# Nanobody design against a Spirochaetota cell division protein

The target is a cell division protein from Spirochaetota. Its binding site consists mostly of β-strands and neighboring loops, with both hydrophobic and charged side chains.

Target sequence: MNKHAGNRKVRTVFGRETHFTGTLKFKESLQINGRFDGIINSSGFLMVETGAVVNADIKTDTLVVAGTIKGDVYAAERLELLHGGKIIGNIRCLYLIAADSTSIQGRCDMIKDAADIDVFSLPLDQLKKSVNRVD

Starting nanobody: QVQLVESGGGLVQPGGSLRLSCVASGFSVRDYLMNWFRQAPGKEREFVAGVTAPRGIPYYADSVKGRFTVSRDDAKNTVYLQMNSLKPEDTGVYYCKREKSSSDGSLWGQGTQVTVSS

Predicted starting complex, target first:
């Protein structure tokens, strides 16, 4: 069996069977494979894995989403929506990368420069349309 | 000009292995979400595996977890797909994709054929 602990890119993982409720604060990295309800306030990296369900308002620097988030998201540096990723709520982020078959139901605002707000209509329009497929 | 070129496909027996390469030109693979898709005859393209920017975290479709490994070599500007324990249902054309961002549109390679047959 290969050892992955020394090469892990995410240091803490909440397993698929977990269901945590509360306020979560961290500065490094976390991967959620299960269910979480509440508030996440981080200056680090958060990954929401396929099958995970996070009902929370989220502040973090980097967010990677393959599962489902219900709540508002502030990603100070980067938001990545992986294949199948879904966010129901408003998003504020510096950079957005999104795979096909992802969905956002809510407003998406880019942080870096308020004067650039209108340059994102094409990719975000596709993301907004994909929300209808999720229903 | 930006480009993705896949290679490494071929004919292999069930249980065999192949390693696909996706060489990128005109941009750094580290900065984008890089995905592999495949398309079997008569079917739509389906997601296989991908690697995140810039941390390079791999993620997989359920049908390939434990058998396939995606990786990225930033120095060679290349994304790899190591395919082990291949099954006939893995047959198809495998495509590398750079996903869209707030700055850039998406980009597809031309694909490489993988055939798993006895």
């Amino acid at each position: 069996m290969n050892k992955h602990a020394g090469n892990r890119k995410v240091r803490t993982v909440f397993g698929r069977e977990t269901h945590f409720t509360g306020t979560l604060k961290f500065k490094e990295s976390l991967q959620i494979n299960g269910r979480f309800d509440g508030i996440i306030n981080s200056s680090g990296f958060l990954m929401v894995e396929t099958g995970a369900v996070v009902n929370a308002d989220i502040k973090t620097d980097t967010l990677v989403v393959a599962g489902t988030i219900k709540g508002d998201v502030y990603a100070a540096e980067r938001l990545e929506l992986l294949h199948g990723g879904k966010i129901i709520g408003n998003i504020r982020c510096l950079y957005l990368i999104a795979a096909d078959s992802t969905s956002i139901q809510g407003r998406c605002d880019m942080i870096k420069d308020a004067a650039d707000i209108d340059v994102f209509s094409l990719p975000l329009d596709q993301l907004k349309k994909s929300v209808n497929r999720v229903d | 000009q930006v480009q993705l070129v896949e290679s490494g496909g071929g004919l292999v027996q069930p249980g065999g292995s192949l390693r696909l390469s996706c060489v990128a030109s005109g941009f750094s693979v580290r900065d984008y979400l890089m995905n592999w898709f495949r398309q079997a005859p008569g079917k739509e393209r389906e997601f296989v595996a991908g690697v995140t920017a810039p941390r390079g975290i791999p993620y997989y479709a359920d049908s390939v977890k434990g058998r396939f490994t995606v990786s990225r070599d930033d120095a060679k500007n290349t994304v790899y797909l190591q395919m082990n324990s291949l099954k006939p249902e893995d047959t198809g054309v495998y495509y590398c994709k750079r996903e869209k961002s707030s700055s850039d549109g998406s980009l597809w390679g031309q694909g490489t054929q993988v055939t798993v047959s006895s």

Numbering is sequential along each chain, not by an antibody scheme. All structures and binding effects here are computed rather than measured, and may be mistaken.

Initially, the binder's CDR2 lies against target Lys9, Phe45, Arg78, Glu80, Leu82 and His83, while CDR3 runs along target Leu96 through Asp100. Each mutant is built from, and compared with, the best design so far.

## 1. Lys100Met

Lys100Met likely disfavors complex formation. In CDR3, the binder's lysine forms a salt bridge with target Asp100 and a backbone hydrogen bond with target Ala98. Methionine keeps the backbone bond but is uncharged, so the lost salt bridge probably explains the decline.

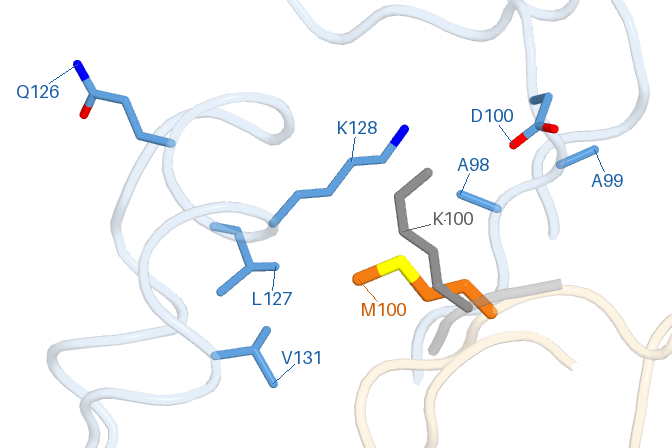
Lys100Met near target Ala98, Ala99 and Asp100, with the old side chain gray, the new one orange and target residues blue. In every panel, a dashed line is a polar contact in that particular model; a bond that most other predictions lack is treated as absent in the text.

## 2. Thr52Leu

With Thr52Leu, predicted binding gets much worse. The CDR2 threonine rests against target Leu82, whereas the mutant has no reliable placement on the target. Leucine may be too large here, though no contacts are available to confirm this.

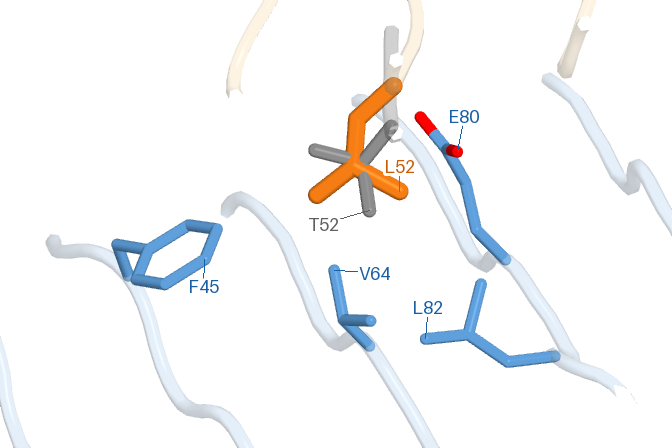
Thr52Leu near target Phe45, Val64, Glu80 and Leu82.

## 3. Pro54Phe, Arg55Phe and Ser103Arg

Pro54Phe, Arg55Phe and Ser103Arg together raise predicted affinity. In CDR2, Phe54 keeps proline's contact with target Arg78 and adds Tyr95. Phe55 gives up arginine's hydrogen bond to the target's Lys9 backbone, stays against Phe45 and reaches Arg8 and Thr62. In CDR3, Arg103 meets target Tyr95, where serine had no consistent partner.

The binder also shifts: its Asp31 backbone bonds to target Tyr95, and its Ser102 settles against target Leu96 and Met110. Broader packing plausibly helps, but no single replacement can be credited. All three are carried forward.

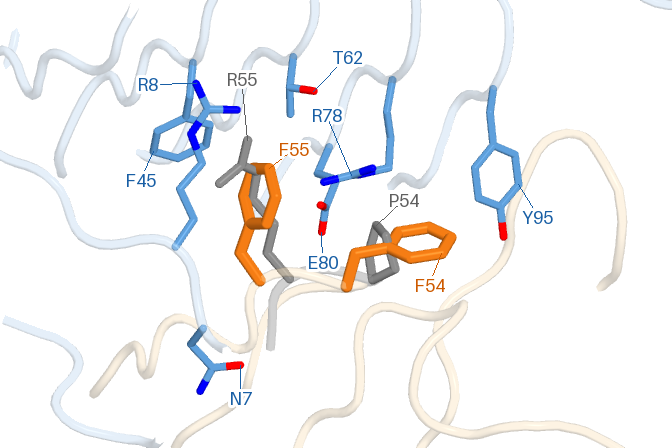
Pro54Phe and Arg55Phe near target Arg8, Phe45, Thr62, Arg78 and Tyr95.

## 4. Tyr59Gln

Tyr59Gln is predicted to be beneficial for binding. By now, this CDR2 tyrosine touches target Ala66, Leu82 and His83 and hydrogen-bonds to the His83 backbone. Glutamine preserves all but the Ala66 contact. Elsewhere, binder Phe54 leaves target Tyr95, and binder Phe55 leaves target Thr62.

These losses do not explain the gain, although a slimmer, flexible hydrogen-bonding group may fit this loop more easily. The mutant becomes the best design so far.

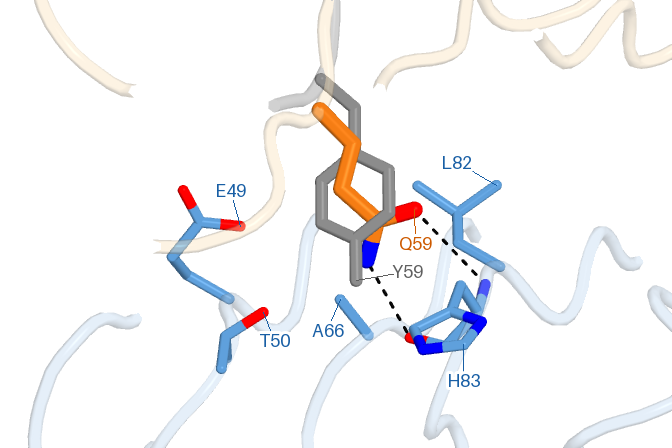
Tyr59Gln near target Ala66, Leu82 and His83.

## 5. Ala53Tyr, Phe54Tyr and Ser101Trp

With Ala53Tyr, Phe54Tyr and Ser101Trp, the modelled interaction suffers badly. Beforehand, the binder's Ala53 backbone bonds to target Glu80, its Phe54 lies on target Arg78, and its Ser101 touches target Tyr95 and Ile97. The mutant yields no dependable complex. Large rings replacing two small residues could crowd the interface, but the cause is not isolated.

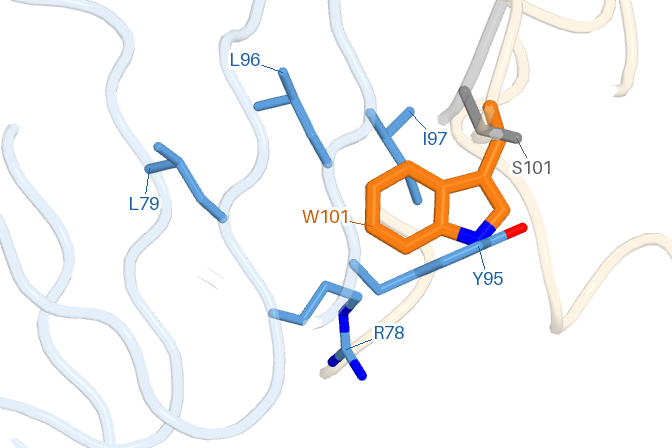
Ser101Trp near target Tyr95, Leu96 and Ile97, with the mutant laid onto the earlier design's pose.

## 6. Phe55Arg, Glu99Arg and Ser102Asp

Computationally, the binder carrying Phe55Arg, Glu99Arg and Ser102Asp binds far less favorably, and its position becomes uncertain. Previously, binder Phe55 contacts target Phe45, and binder Glu99 touches target Ala99 near the like-charged Asp100. Binder Ser102 hydrogen-bonds to the target's Leu96 backbone through both its backbone and its hydroxyl.

Arg99 might seem a better neighbor for the target's aspartate, but any benefit is hidden. One suspect is Asp102, whose carboxylate cannot donate a hydrogen bond as serine does.

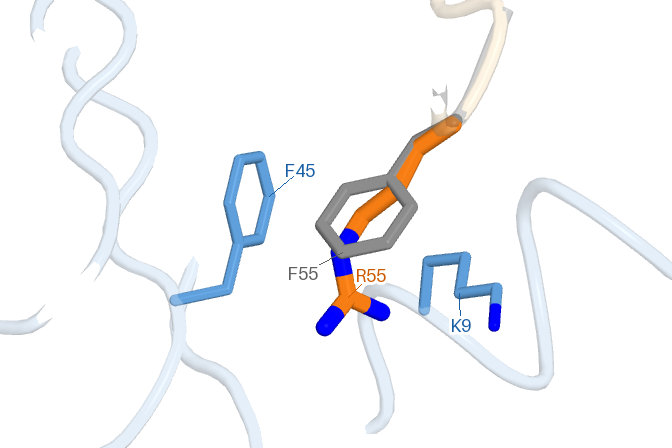
Phe55Arg near target Lys9 and Phe45, with the mutant laid onto the earlier design's pose.

## 7. Ala53Ile, Lys100Ser and Ser102Val

Ala53Ile, Lys100Ser and Ser102Val together likely impair complex formation severely. No trustworthy arrangement emerges. The replacements add bulk beside target Glu80, remove the charge paired with target Asp100, and remove the hydroxyl bonded to target Leu96. Each could contribute.

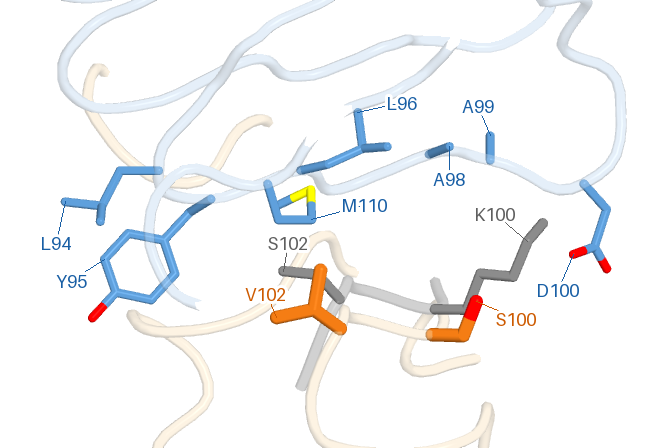
Lys100Ser and Ser102Val near target Leu96, Ala98, Asp100 and Met110.

## 8. Ser101Asp

When it comes to Ser101Asp, predicted binding falls sharply. The CDR3 serine touches target Tyr95 and Ile97, while aspartate retains only Ile97. Holding a negative charge against this hydrophobic side chain, partly away from water, may cost more than the lost contact.

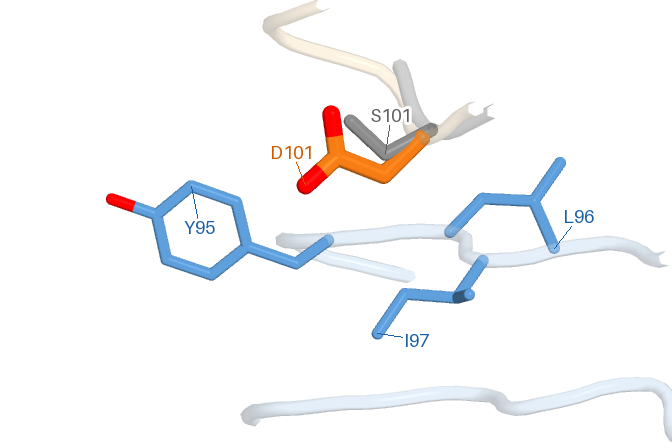
Ser101Asp near target Tyr95, Leu96 and Ile97.

## 9. Tyr32Asp, Lys100Gln and Ser102Val

The mutant with Tyr32Asp, Lys100Gln and Ser102Val has greatly decreased predicted affinity. Binder position 32, in CDR1, only grazes target Tyr95 and Ile97 in either form. Gln100 trades the salt bridge with target Asp100 for a hydrogen bond, and loses lysine's side-chain bond to the target's Ala98 backbone. Val102 adds contact with target Tyr95 but lacks the hydroxyl bond to Leu96.

The binder's Asp31 backbone gains a bond to target Arg78. Even so, the weakened CDR3 polar network seems to dominate, though the three effects cannot be separated.

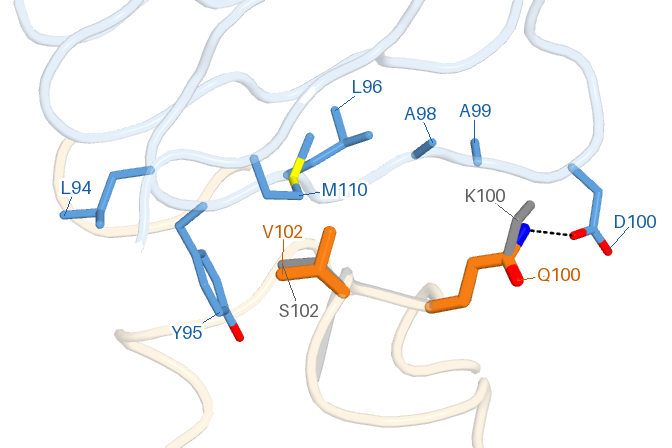
Lys100Gln and Ser102Val near target Tyr95, Leu96, Ala98 and Asp100.

## 10. Ser102Tyr

Ser102Tyr is predicted to be very harmful to binding. Tyrosine keeps the backbone bond to target Leu96 and touches Tyr95 and Met110, but loses serine's hydroxyl bond and packing with Leu96. Binder Ser101 also parts from target Ile97, and binder Arg103 from target Tyr95. This lone replacement suggests that the position needs a short donor, and that a ring unsettles its neighbors.

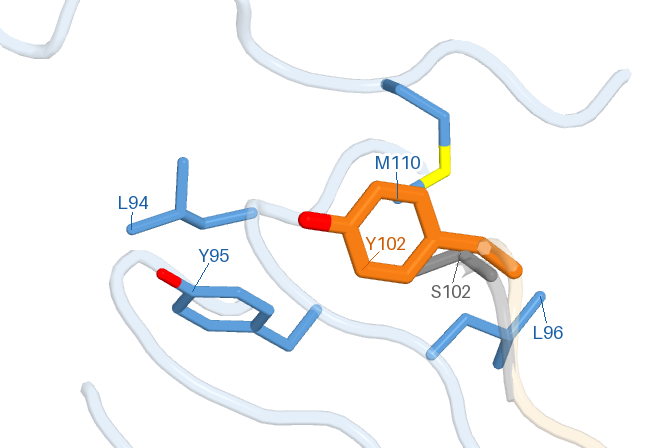
Ser102Tyr near target Tyr95, Leu96 and Met110.

## 11. Phe54Trp, Ser101Asn and Arg103Tyr

With Phe54Trp, Ser101Asn and Arg103Tyr, the computed interaction suffers. All three keep their predecessors' partners. Binder Asn101 adds a hydrogen bond to target Tyr95, and binder Thr52 now touches target Glu80.

However, binder Lys100 loses its side-chain bond to the target's Ala98 backbone, and binder Ser102 stops packing against target Leu96 and Met110. A less snug CDR3 may outweigh the gains.

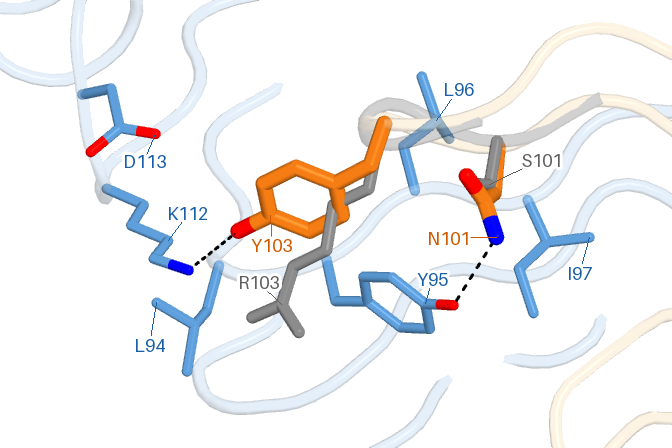
Ser101Asn and Arg103Tyr near target Tyr95, Leu96 and Ile97.

## 12. Phe55Tyr

Computationally, the binder carrying Phe55Tyr binds comparably to the best design so far. Both rings lie against target Phe45, and tyrosine also touches Arg8. The added hydroxyl makes no hydrogen bond, so the shared ring is probably what matters. Phenylalanine stays.

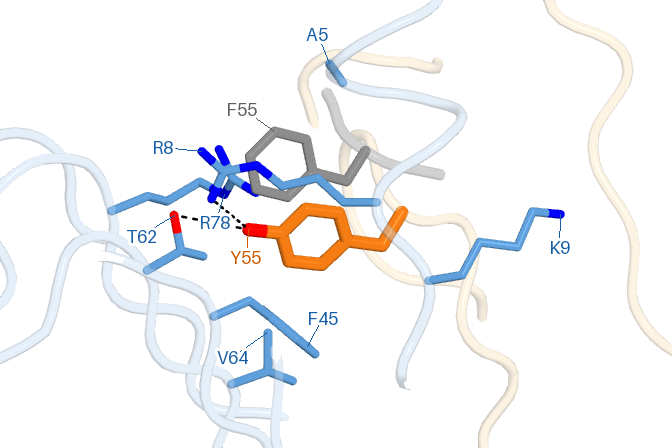
Phe55Tyr near target Arg8, Lys9 and Phe45.

## 13. Leu33Tyr

Leu33Tyr likely weakens the complex. The CDR1 leucine spans target Leu82 and Ile97. Tyrosine keeps Leu82, reaches Ala99 and bonds to the His83 backbone, but loses Ile97, while binder Gln59 stops packing against target His83. The new bond apparently does not repay the poorer hydrophobic fit.

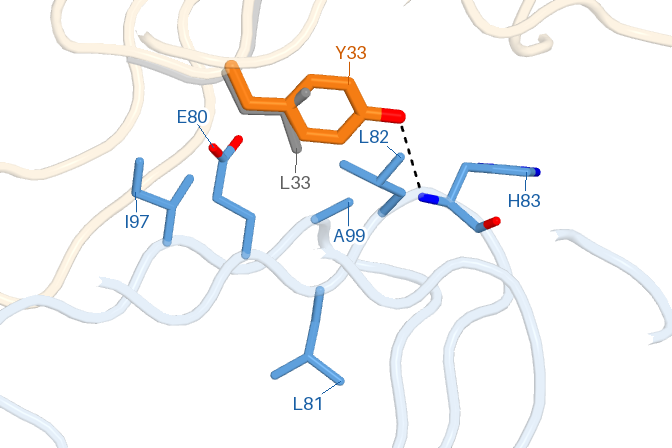
Leu33Tyr near target Leu82, His83, Ile97 and Ala99.

## 14. Ala53Thr

With Ala53Thr, modelled binding gets worse. Threonine retains this CDR2 position's backbone bond to target Glu80 and adds packing and hydrogen bonds with both Arg78 and Glu80. These contacts do not explain the decline. Space may be tight, which would also fit the poor predictions for mutants containing Tyr53 or Ile53.

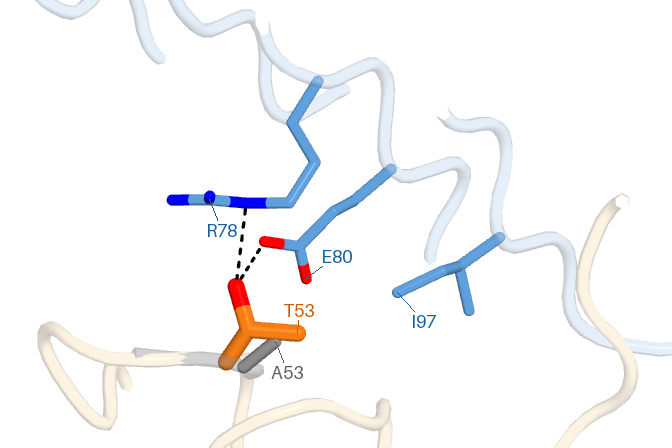
Ala53Thr near target Arg78, Glu80 and Ile97.

## 15. Leu33Val

Leu33Val on the binder lowers predicted affinity. Valine still touches target Leu82 and Ile97 and adds Glu80, while the binder's Asp31 backbone bonds to target Arg78. No lost contact accounts for this result, but the shorter side chain may fill the hydrophobic space less well.

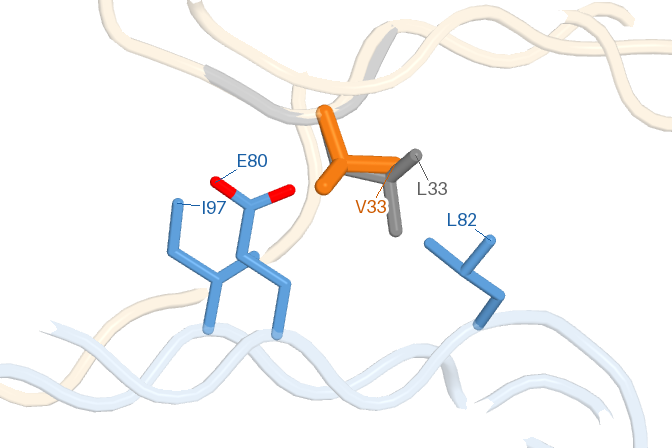
Leu33Val near target Glu80, Leu82 and Ile97, with the old binder laid onto the new pose.

## What the predictions favor

The best design overall is mutant 4, carrying Pro54Phe, Arg55Phe, Tyr59Gln and Ser103Arg. It is predicted to bind much better than the starting nanobody, with a confidently modelled interface.

Final sequence: QVQLVESGGGLVQPGGSLRLSCVASGFSVRDYLMNWFRQAPGKEREFVAGVTAFFGIPQYADSVKGRFTVSRDDAKNTVYLQMNSLKPEDTGVYYCKREKSSRDGSLWGQGTQVTVSS

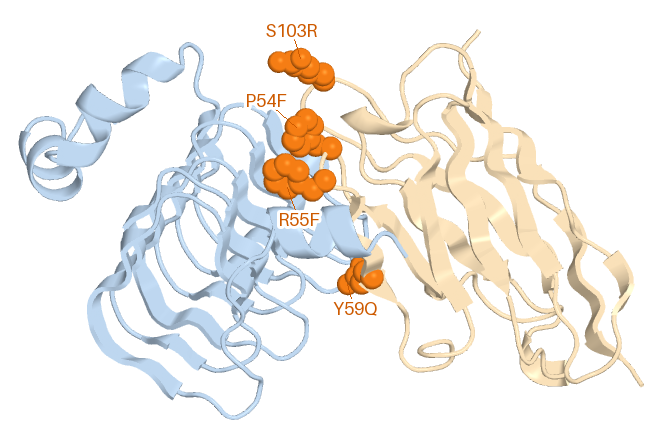
The whole final complex, with the target pale blue, the binder pale orange and side chains that differ from the start as orange spheres.

The predictions favor a CDR3 that hydrogen-bonds along the target backbone at Leu96 and Ala98. The binder's Lys100 supplies a positive charge for target Asp100, alongside its untested Lys97. Serine suits binder positions 101 and 102, the latter providing a short hydroxyl donor.

Elsewhere on the binder, the models prefer Leu33 across target Leu82 and Ile97, small residues at 52 and 53, and Gln59 beside target His83. Phenylalanine or tyrosine at 55 suits target Phe45. Binder Phe54 and Arg103 cover target Arg78 and Tyr95 respectively, though their individual value is unresolved.

The changes to avoid are added bulk at binder positions 52, 53 and 102, a negative charge at 101, loss of the charge at 100, and a ring or shorter side chain at 33. On this surface, extra contacts alone do not reliably improve predicted binding.